The target is the ribonuclease P protein component.

Target sequence: MRRLKKRAQFLRAARGTRVARRGFVLQAVAVADPAPGVGYTVTKKVGNAPQRNRIKRRLREAVRACAGGFSGNHDYVLIGRRESLEQPFEALTGDLAKALGRIHGQPGGQGKQPARQRQAALRRSGDDV

Starting nanobody, numbered sequentially along the chain: QLQLQESGPGLVKPSETLSLTCTVSGGSIDLDFYTWGWIRQPPGKGLEWIGHIGFLGVTNYNPSLENRVTISVDTSKNQFSLKLSSVTAADTAVYYCARVEGYFDGGEKDEINYRGQGTLVTVSS

All structures and effects here come from computation, not from experiment.

The p.Val58Phe variant, set against the starting design as the reference, is predicted to be a far weaker binder of the target. In CDR2, Val58 rests against Ala14 and Arg15 of a target helix. With phenylalanine, the complex cannot be modelled reliably. The ring may be too large for a spot that accommodates a compact branched side chain.

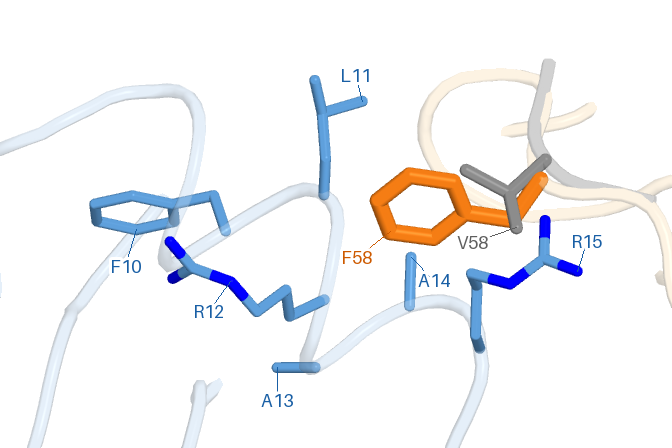
The p.Val58Phe variant laid onto the reference pose near target Ala14 and Arg15, with the old side chain gray, the new one orange and target residues blue. Throughout, dashed lines are the polar contacts of just the one model drawn; only those that persist from model to model count as bonds in the text.

Scoring the p.Glu101Trp variant gives a predicted verdict of detrimental. Glu101 in CDR3 forms a salt bridge with target Arg81 and a backbone hydrogen bond to target Arg18. Tryptophan removes the charge and adds bulk, either of which could hurt, but its pose is too uncertain to tell.

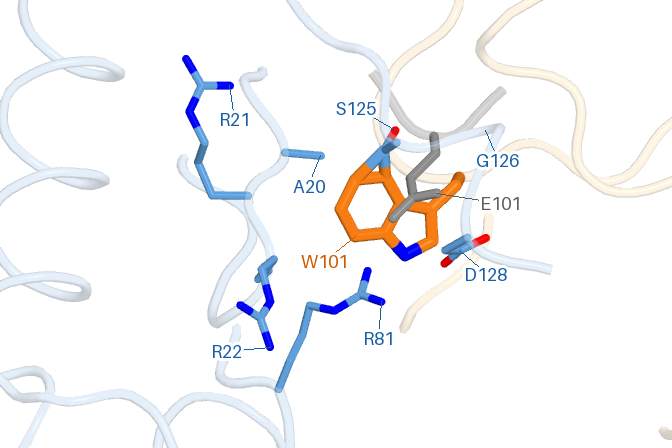
The p.Glu101Trp site with target Ala20, Arg21, Arg22 and Arg81.

Next is p.Tyr34Leu. This binder is expected to bind about as strongly as the reference. Tyr34 in CDR1 only grazes target Arg18 and Arg81, and leucine makes no consistent contact. Binder Asp32 stops packing against target Lys45, apparently at little cost. The ring seems dispensable in this background, but the mutation is not kept.

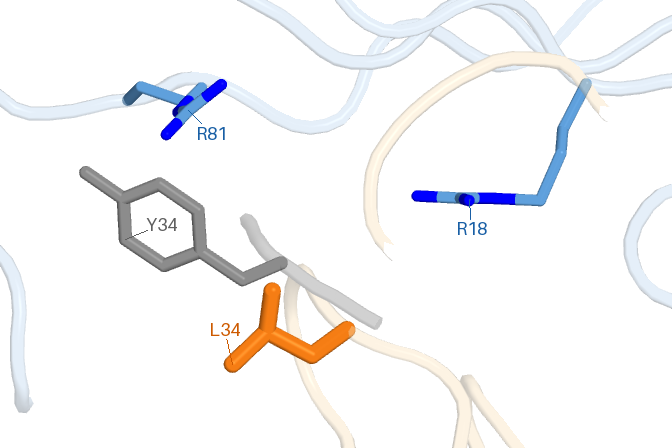
The p.Tyr34Leu site beside target Arg18 and Arg81.

The p.Asp30Gln variant, compared with the reference, is a far weaker binder in the prediction. Asp30 in CDR1 forms a salt bridge with target Lys45, and the glutamine version finds no dependable pose. A neutral amide can form hydrogen bonds but cannot balance the lysine's charge, which suggests that the acid matters.

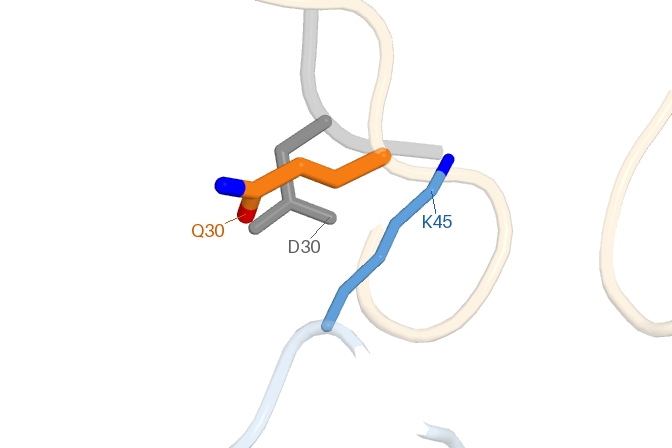
The p.Asp30Gln site with target Lys45.

For the variant combining p.Thr35Leu, p.Asp110Val and p.Ile112Leu, the computed verdict is beneficial. Leu35 in CDR1 lies against target Arg18, as threonine does. In CDR3, position 110 trades a glancing contact with target Arg102 for one with Arg123, while the previously unengaged position 112 gains a main-chain hydrogen bond with target Ser125. The binder shifts, and its framework Trp49 leaves target Gln119. No single mutation can take the credit, and all three enter the reference.

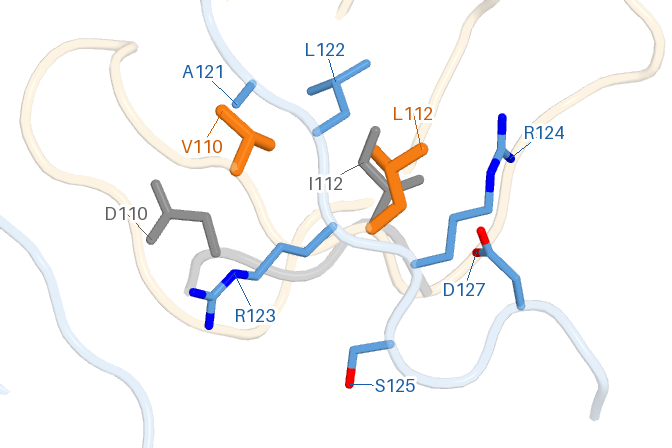
The p.Asp110Val and p.Ile112Leu sites near target Arg123 and Ser125, with the old binder laid onto the new pose.

The next variant carries p.Gly102Trp. It is predicted to bind far more weakly than the reference. Gly102 in CDR3 skims the target strand at Arg18, Val19 and Ala20, and no reliable placement emerges with tryptophan. The loop may need glycine's flexibility, or may lack room for a large ring.

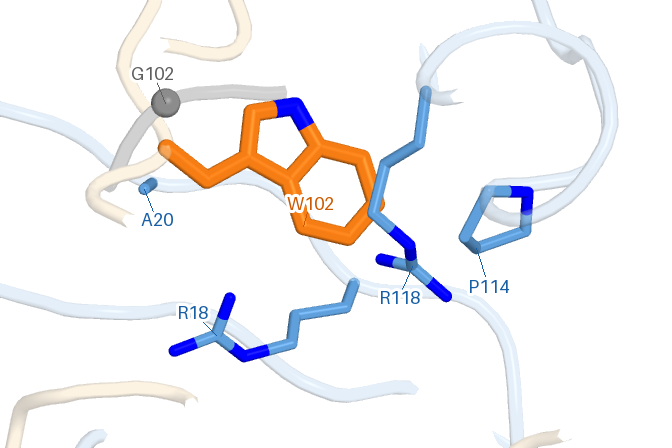
The p.Gly102Trp site near target Arg18 and Ala20.

The p.Phe104Thr variant, set against the reference, is modelled as a roughly equivalent binder and is not kept. Phe104 in CDR3 shares a main-chain hydrogen bond with target Arg18, whereas threonine only brushes target Thr17, Arg18 and Val19. The pose moves, and binder Tyr103 comes off target Val19 and Arg102. The contacts do not explain why these losses cost so little.

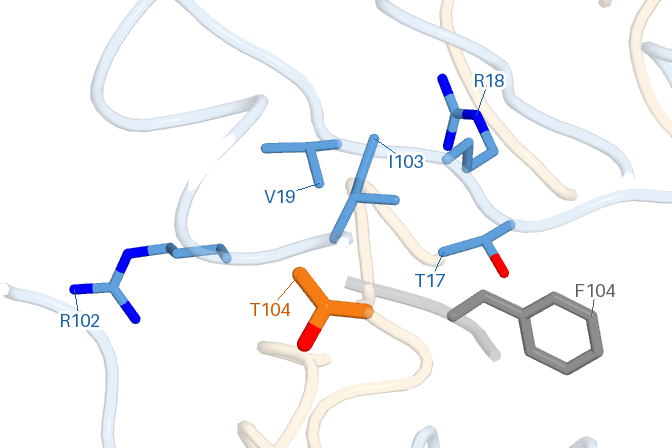
The p.Phe104Thr site by target Thr17, Arg18 and Val19, with the old binder laid onto the new pose.

Scoring the p.Asn60Asp variant returns a prediction of strongly detrimental. Asn60 in CDR2 makes only light contact with target Ala14 and Arg15, and the aspartate complex has no trustworthy pose. An acid near arginine might look attractive, but it gives up the amide's hydrogen-bond donor, which this site may need.

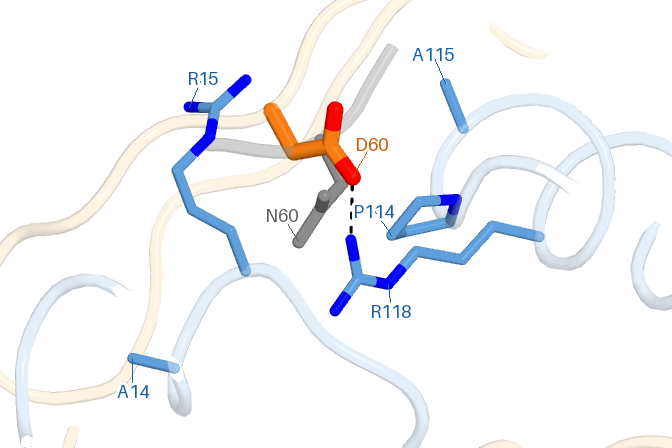
The p.Asn60Asp site near target Ala14 and Arg15.

Next is p.Glu108Pro. This binder is predicted to bind more strongly than the reference and replaces it. Glu108 in CDR3 has no stable partner at this stage, and proline only grazes target Leu122. As the pose shifts, binder Asn60 gains a hydrogen bond to the backbone of target Arg15. Binder Tyr103 leaves target Val19 and Arg102 to lie on Gly16 and pair its backbone with that of Arg18. Proline restricts backbone rotation, so it plausibly acts by reshaping the loop.

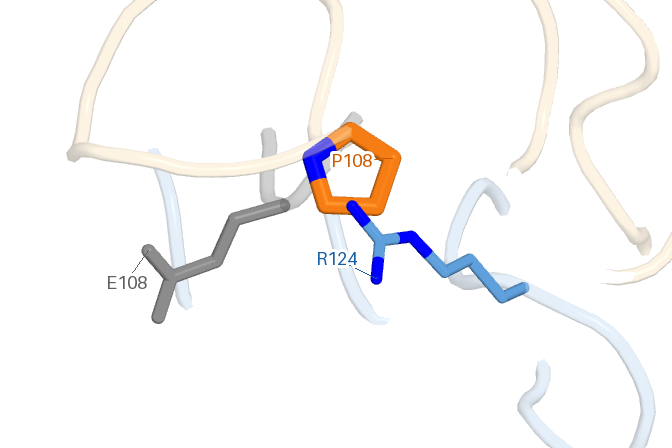
The p.Glu108Pro site with target Arg124, the old binder laid onto the new pose.

The p.Asp32Leu variant, set against the reference, is computed to be a far weaker binder. Asp32 in CDR1 sits against target Thr43 and Lys45, hydrogen-bonding to the first and forming a salt bridge with the second, and has a backbone hydrogen bond to target Arg18. Leucine offers only packing, on target Thr43 and Ile79. The binder moves, its Phe33 losing target Lys45 and its Phe55 losing target Ala14. New contacts elsewhere apparently cannot replace the polar network.

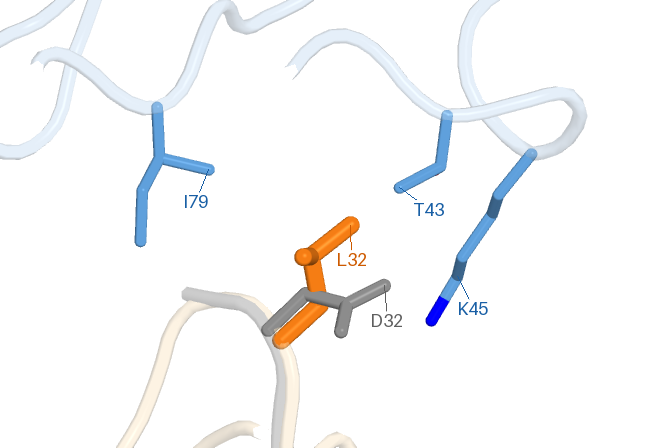
The p.Asp32Leu site with target Thr43, Lys45 and Ile79.

For the p.Asp105Ala variant, the predicted verdict is beneficial, and it becomes the reference. Asp105 in CDR3 scarcely reaches target Thr17. In an adjusted pose, alanine settles against target Gly16 and makes a backbone hydrogen bond to Thr17. A small, uncharged side chain probably lets the loop approach more closely.

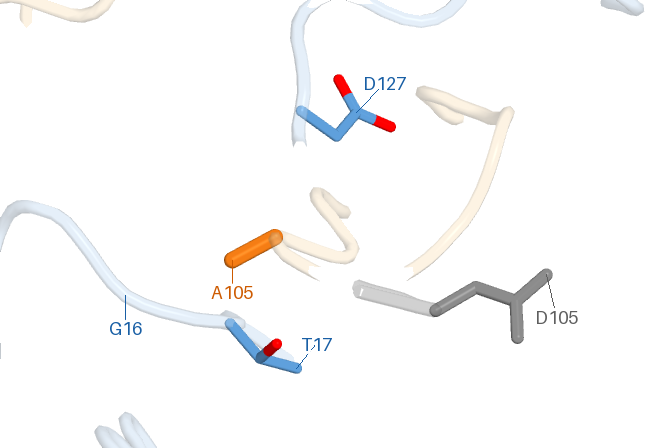
The p.Asp105Ala site by target Gly16 and Thr17, with the old binder laid onto the new pose.

The following variant carries p.Tyr103Leu. It is expected to bind far more weakly than the reference. This CDR3 position keeps its main-chain bond with target Arg18, but its packing moves from target Gly16 to Thr17. With the shift, binder Asn60 loses its bond to target Arg15, and binder Ala105 leaves Gly16. The flat ring may fit over glycine in a way that positions both loops.

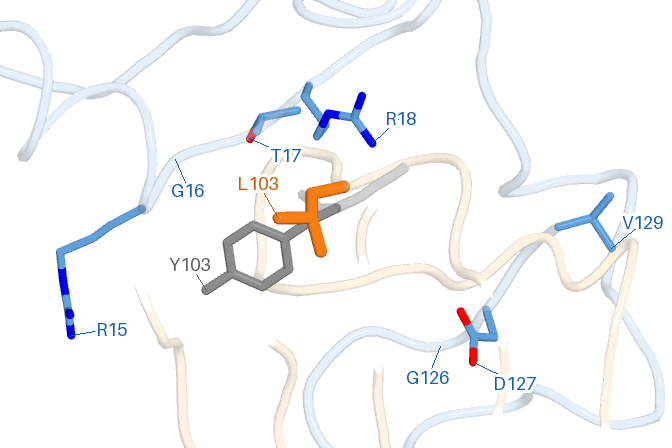
The p.Tyr103Leu site along target Arg15, Gly16, Thr17 and Arg18.

The p.Leu112Val variant, compared with the reference, is predicted to be a stronger binder and is carried forward. Neither residue at this CDR3 position holds a lasting target contact, so the effect looks indirect. In the altered pose, binder Trp49 and Val110 both meet target Val129, while binder Ala105 loses its packing on target Gly16. The shorter side chain may help the target's C-terminal end settle against the nanobody.

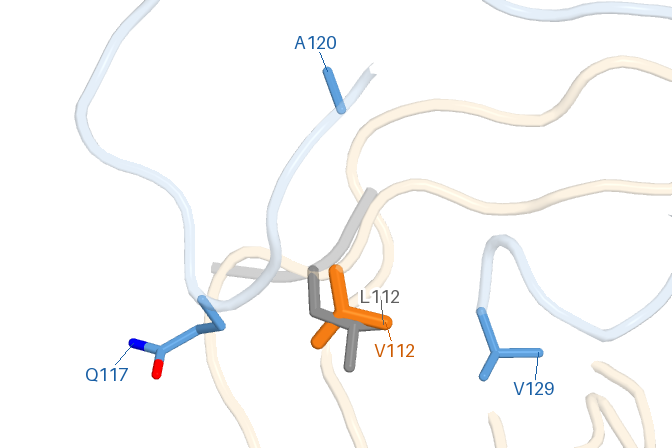
The p.Leu112Val site with target Gln117, Ala120 and Val129.

Scoring the variant with p.Asp32Glu, p.Tyr34Ile and p.Asn113Arg gives a predicted verdict of strongly detrimental. Glu32 keeps the hydrogen bond to target Thr43 and the salt bridge to Lys45, but no longer packs against that lysine. Tyr34 now hydrogen-bonds to target Arg81 in the reference, which an isoleucine side chain cannot do. In CDR3, Arg113 replaces an unengaged residue and brushes target Val129, from which binder Trp49 and Val110 separate. The cost cannot be assigned to one mutation.

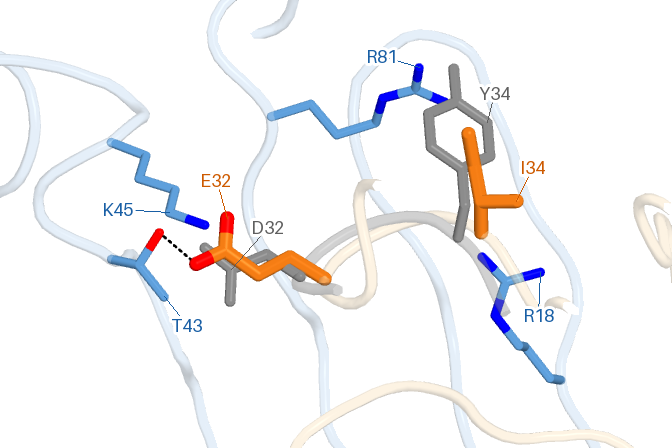
The p.Asp32Glu and p.Tyr34Ile sites with target Arg18, Thr43, Lys45 and Arg81.

Next come p.Tyr34Arg, p.Thr59Asp and p.Asn113Asp together. This binder is modelled to bind far more weakly than the reference. Arg34 replaces the hydrogen bond to target Arg81 with a nearby positive charge. In CDR2, Asp59 loses threonine's backbone hydrogen bond to target Arg15, while position 113 remains without a steady partner. Repulsion between the arginines is a plausible contributor, though it is not tested alone.

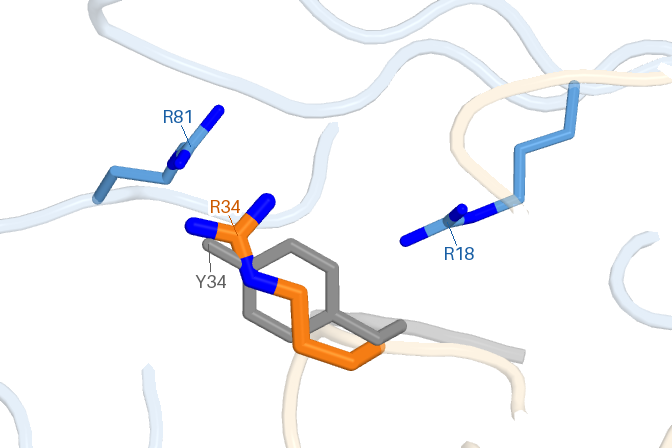
The p.Tyr34Arg site with target Arg18 and Arg81.

The p.Leu56Trp variant, set against the reference, is predicted to be a much weaker binder. Leu56 in CDR2 nestles against Phe10 and Leu11 of the target helix. Tryptophan keeps Leu11 but reaches target Arg7 instead of Phe10. The binder shifts, and the losses include its Trp49 contact with target Val129 and its Glu101 bond to target Arg18. Extra bulk here seems to disturb distant parts of the interface.

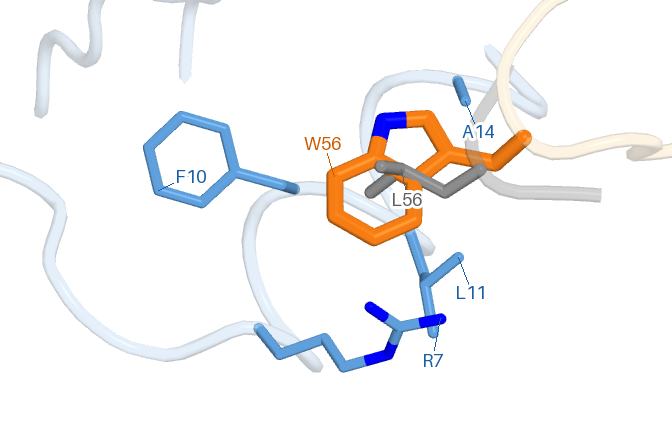
The p.Leu56Trp site with target Arg7, Phe10, Leu11 and Ala14.

For the variant combining p.Leu35Ser, p.Lys109Leu and p.Val110Ile, the computed verdict is strongly detrimental. Ser35 exchanges packing on target Arg18 for a hydrogen bond. In CDR3, Leu109 gives up the salt bridge with target Asp128 and Ile110 leaves target Val129, both moving to target Gln119 and Ala121. CDR1 gains some packing, but its Asp32 loses the bonds to target Thr43 and Lys45. The lost charge pairs may explain the result, although no mutation is isolated.

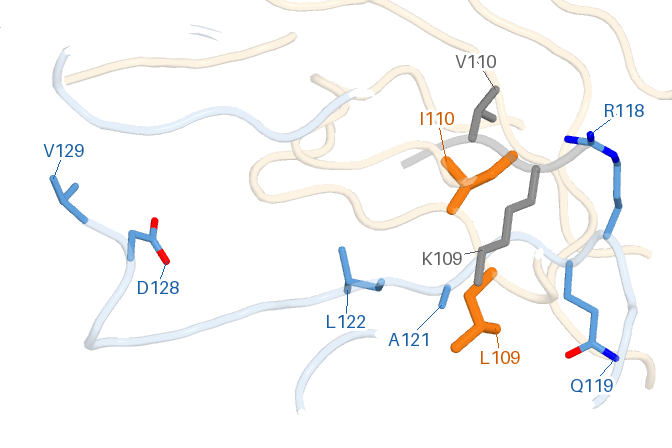
The p.Val110Ile and p.Lys109Leu sites with target Gln119, Ala121, Asp128 and Val129.

Next is p.Asn60Trp. This binder is predicted to bind far more weakly than the reference. Asn60 lies against target Arg15 and hydrogen-bonds to its backbone, whereas tryptophan holds no stable contact. In the shifted pose, binder Ala105 regains target Gly16, but binder Val110 loses target Val129. Together with the aspartate result, this suggests a preference for a small, neutral hydrogen-bond donor.

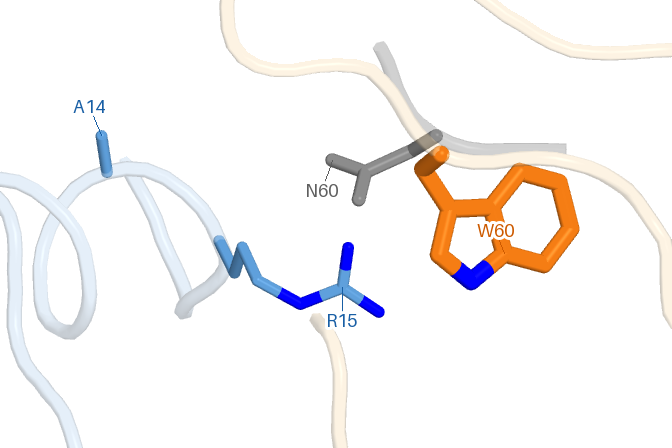
The p.Asn60Trp site beside target Ala14 and Arg15.

The best design of the series is the reference established by p.Leu112Val. It differs from the start by p.Thr35Leu, p.Asp105Ala, p.Glu108Pro, p.Asp110Val and p.Ile112Val. Its predicted binding is far better than that of the start, and its interface is modelled with confidence.

Final sequence: QLQLQESGPGLVKPSETLSLTCTVSGGSIDLDFYLWGWIRQPPGKGLEWIGHIGFLGVTNYNPSLENRVTISVDTSKNQFSLKLSSVTAADTAVYYCARVEGYFAGGPKVEVNYRGQGTLVTVSS

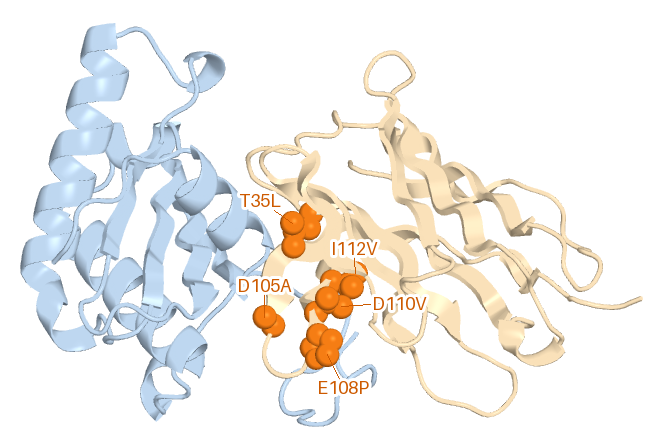
The whole final complex, with the target pale blue, the binder pale orange and side chains that differ from the start as orange spheres.

The predictions favor a binder that meets target Lys45 with acids at CDR1 positions 30 and 32, with Asp32 also bonding to target Thr43. Binder Phe33 and Phe55, neither varied here, cover the surface around target Ile79. Binder Leu35 rests on target Arg18, and Tyr34 bonds to target Arg81, though leucine is tolerated at 34 in the starting background. Along the target helix from Phe10 to Arg15, the preference in CDR2 is for moderately sized aliphatic residues at 56 and 58 and asparagine at 60.

In CDR3, the models favor Glu101, Gly102, a tyrosine ring at 103 and a small neutral residue at 105, following the target from Gly16 to Ala20 and hydrogen-bonding largely through the backbone. Position 104 is more forgiving. Proline at 108 and valine at 112 appear to help indirectly. Binder Lys109 pairs with target Asp128, while Val110 and framework Ile39, Leu47 and Trp49 give target Val129 a hydrophobic seat, although contacts with this tail vary between poses.

The predictions argue against removing the CDR1 acids at 30 and 32, putting large rings at binder positions 56, 58, 60, 101 or 102, and, less certainly, placing a positive charge beside target Arg81. They also caution against adding acids merely because the target is rich in arginine, since neutral residues outperform aspartate at binder positions 60 and 105.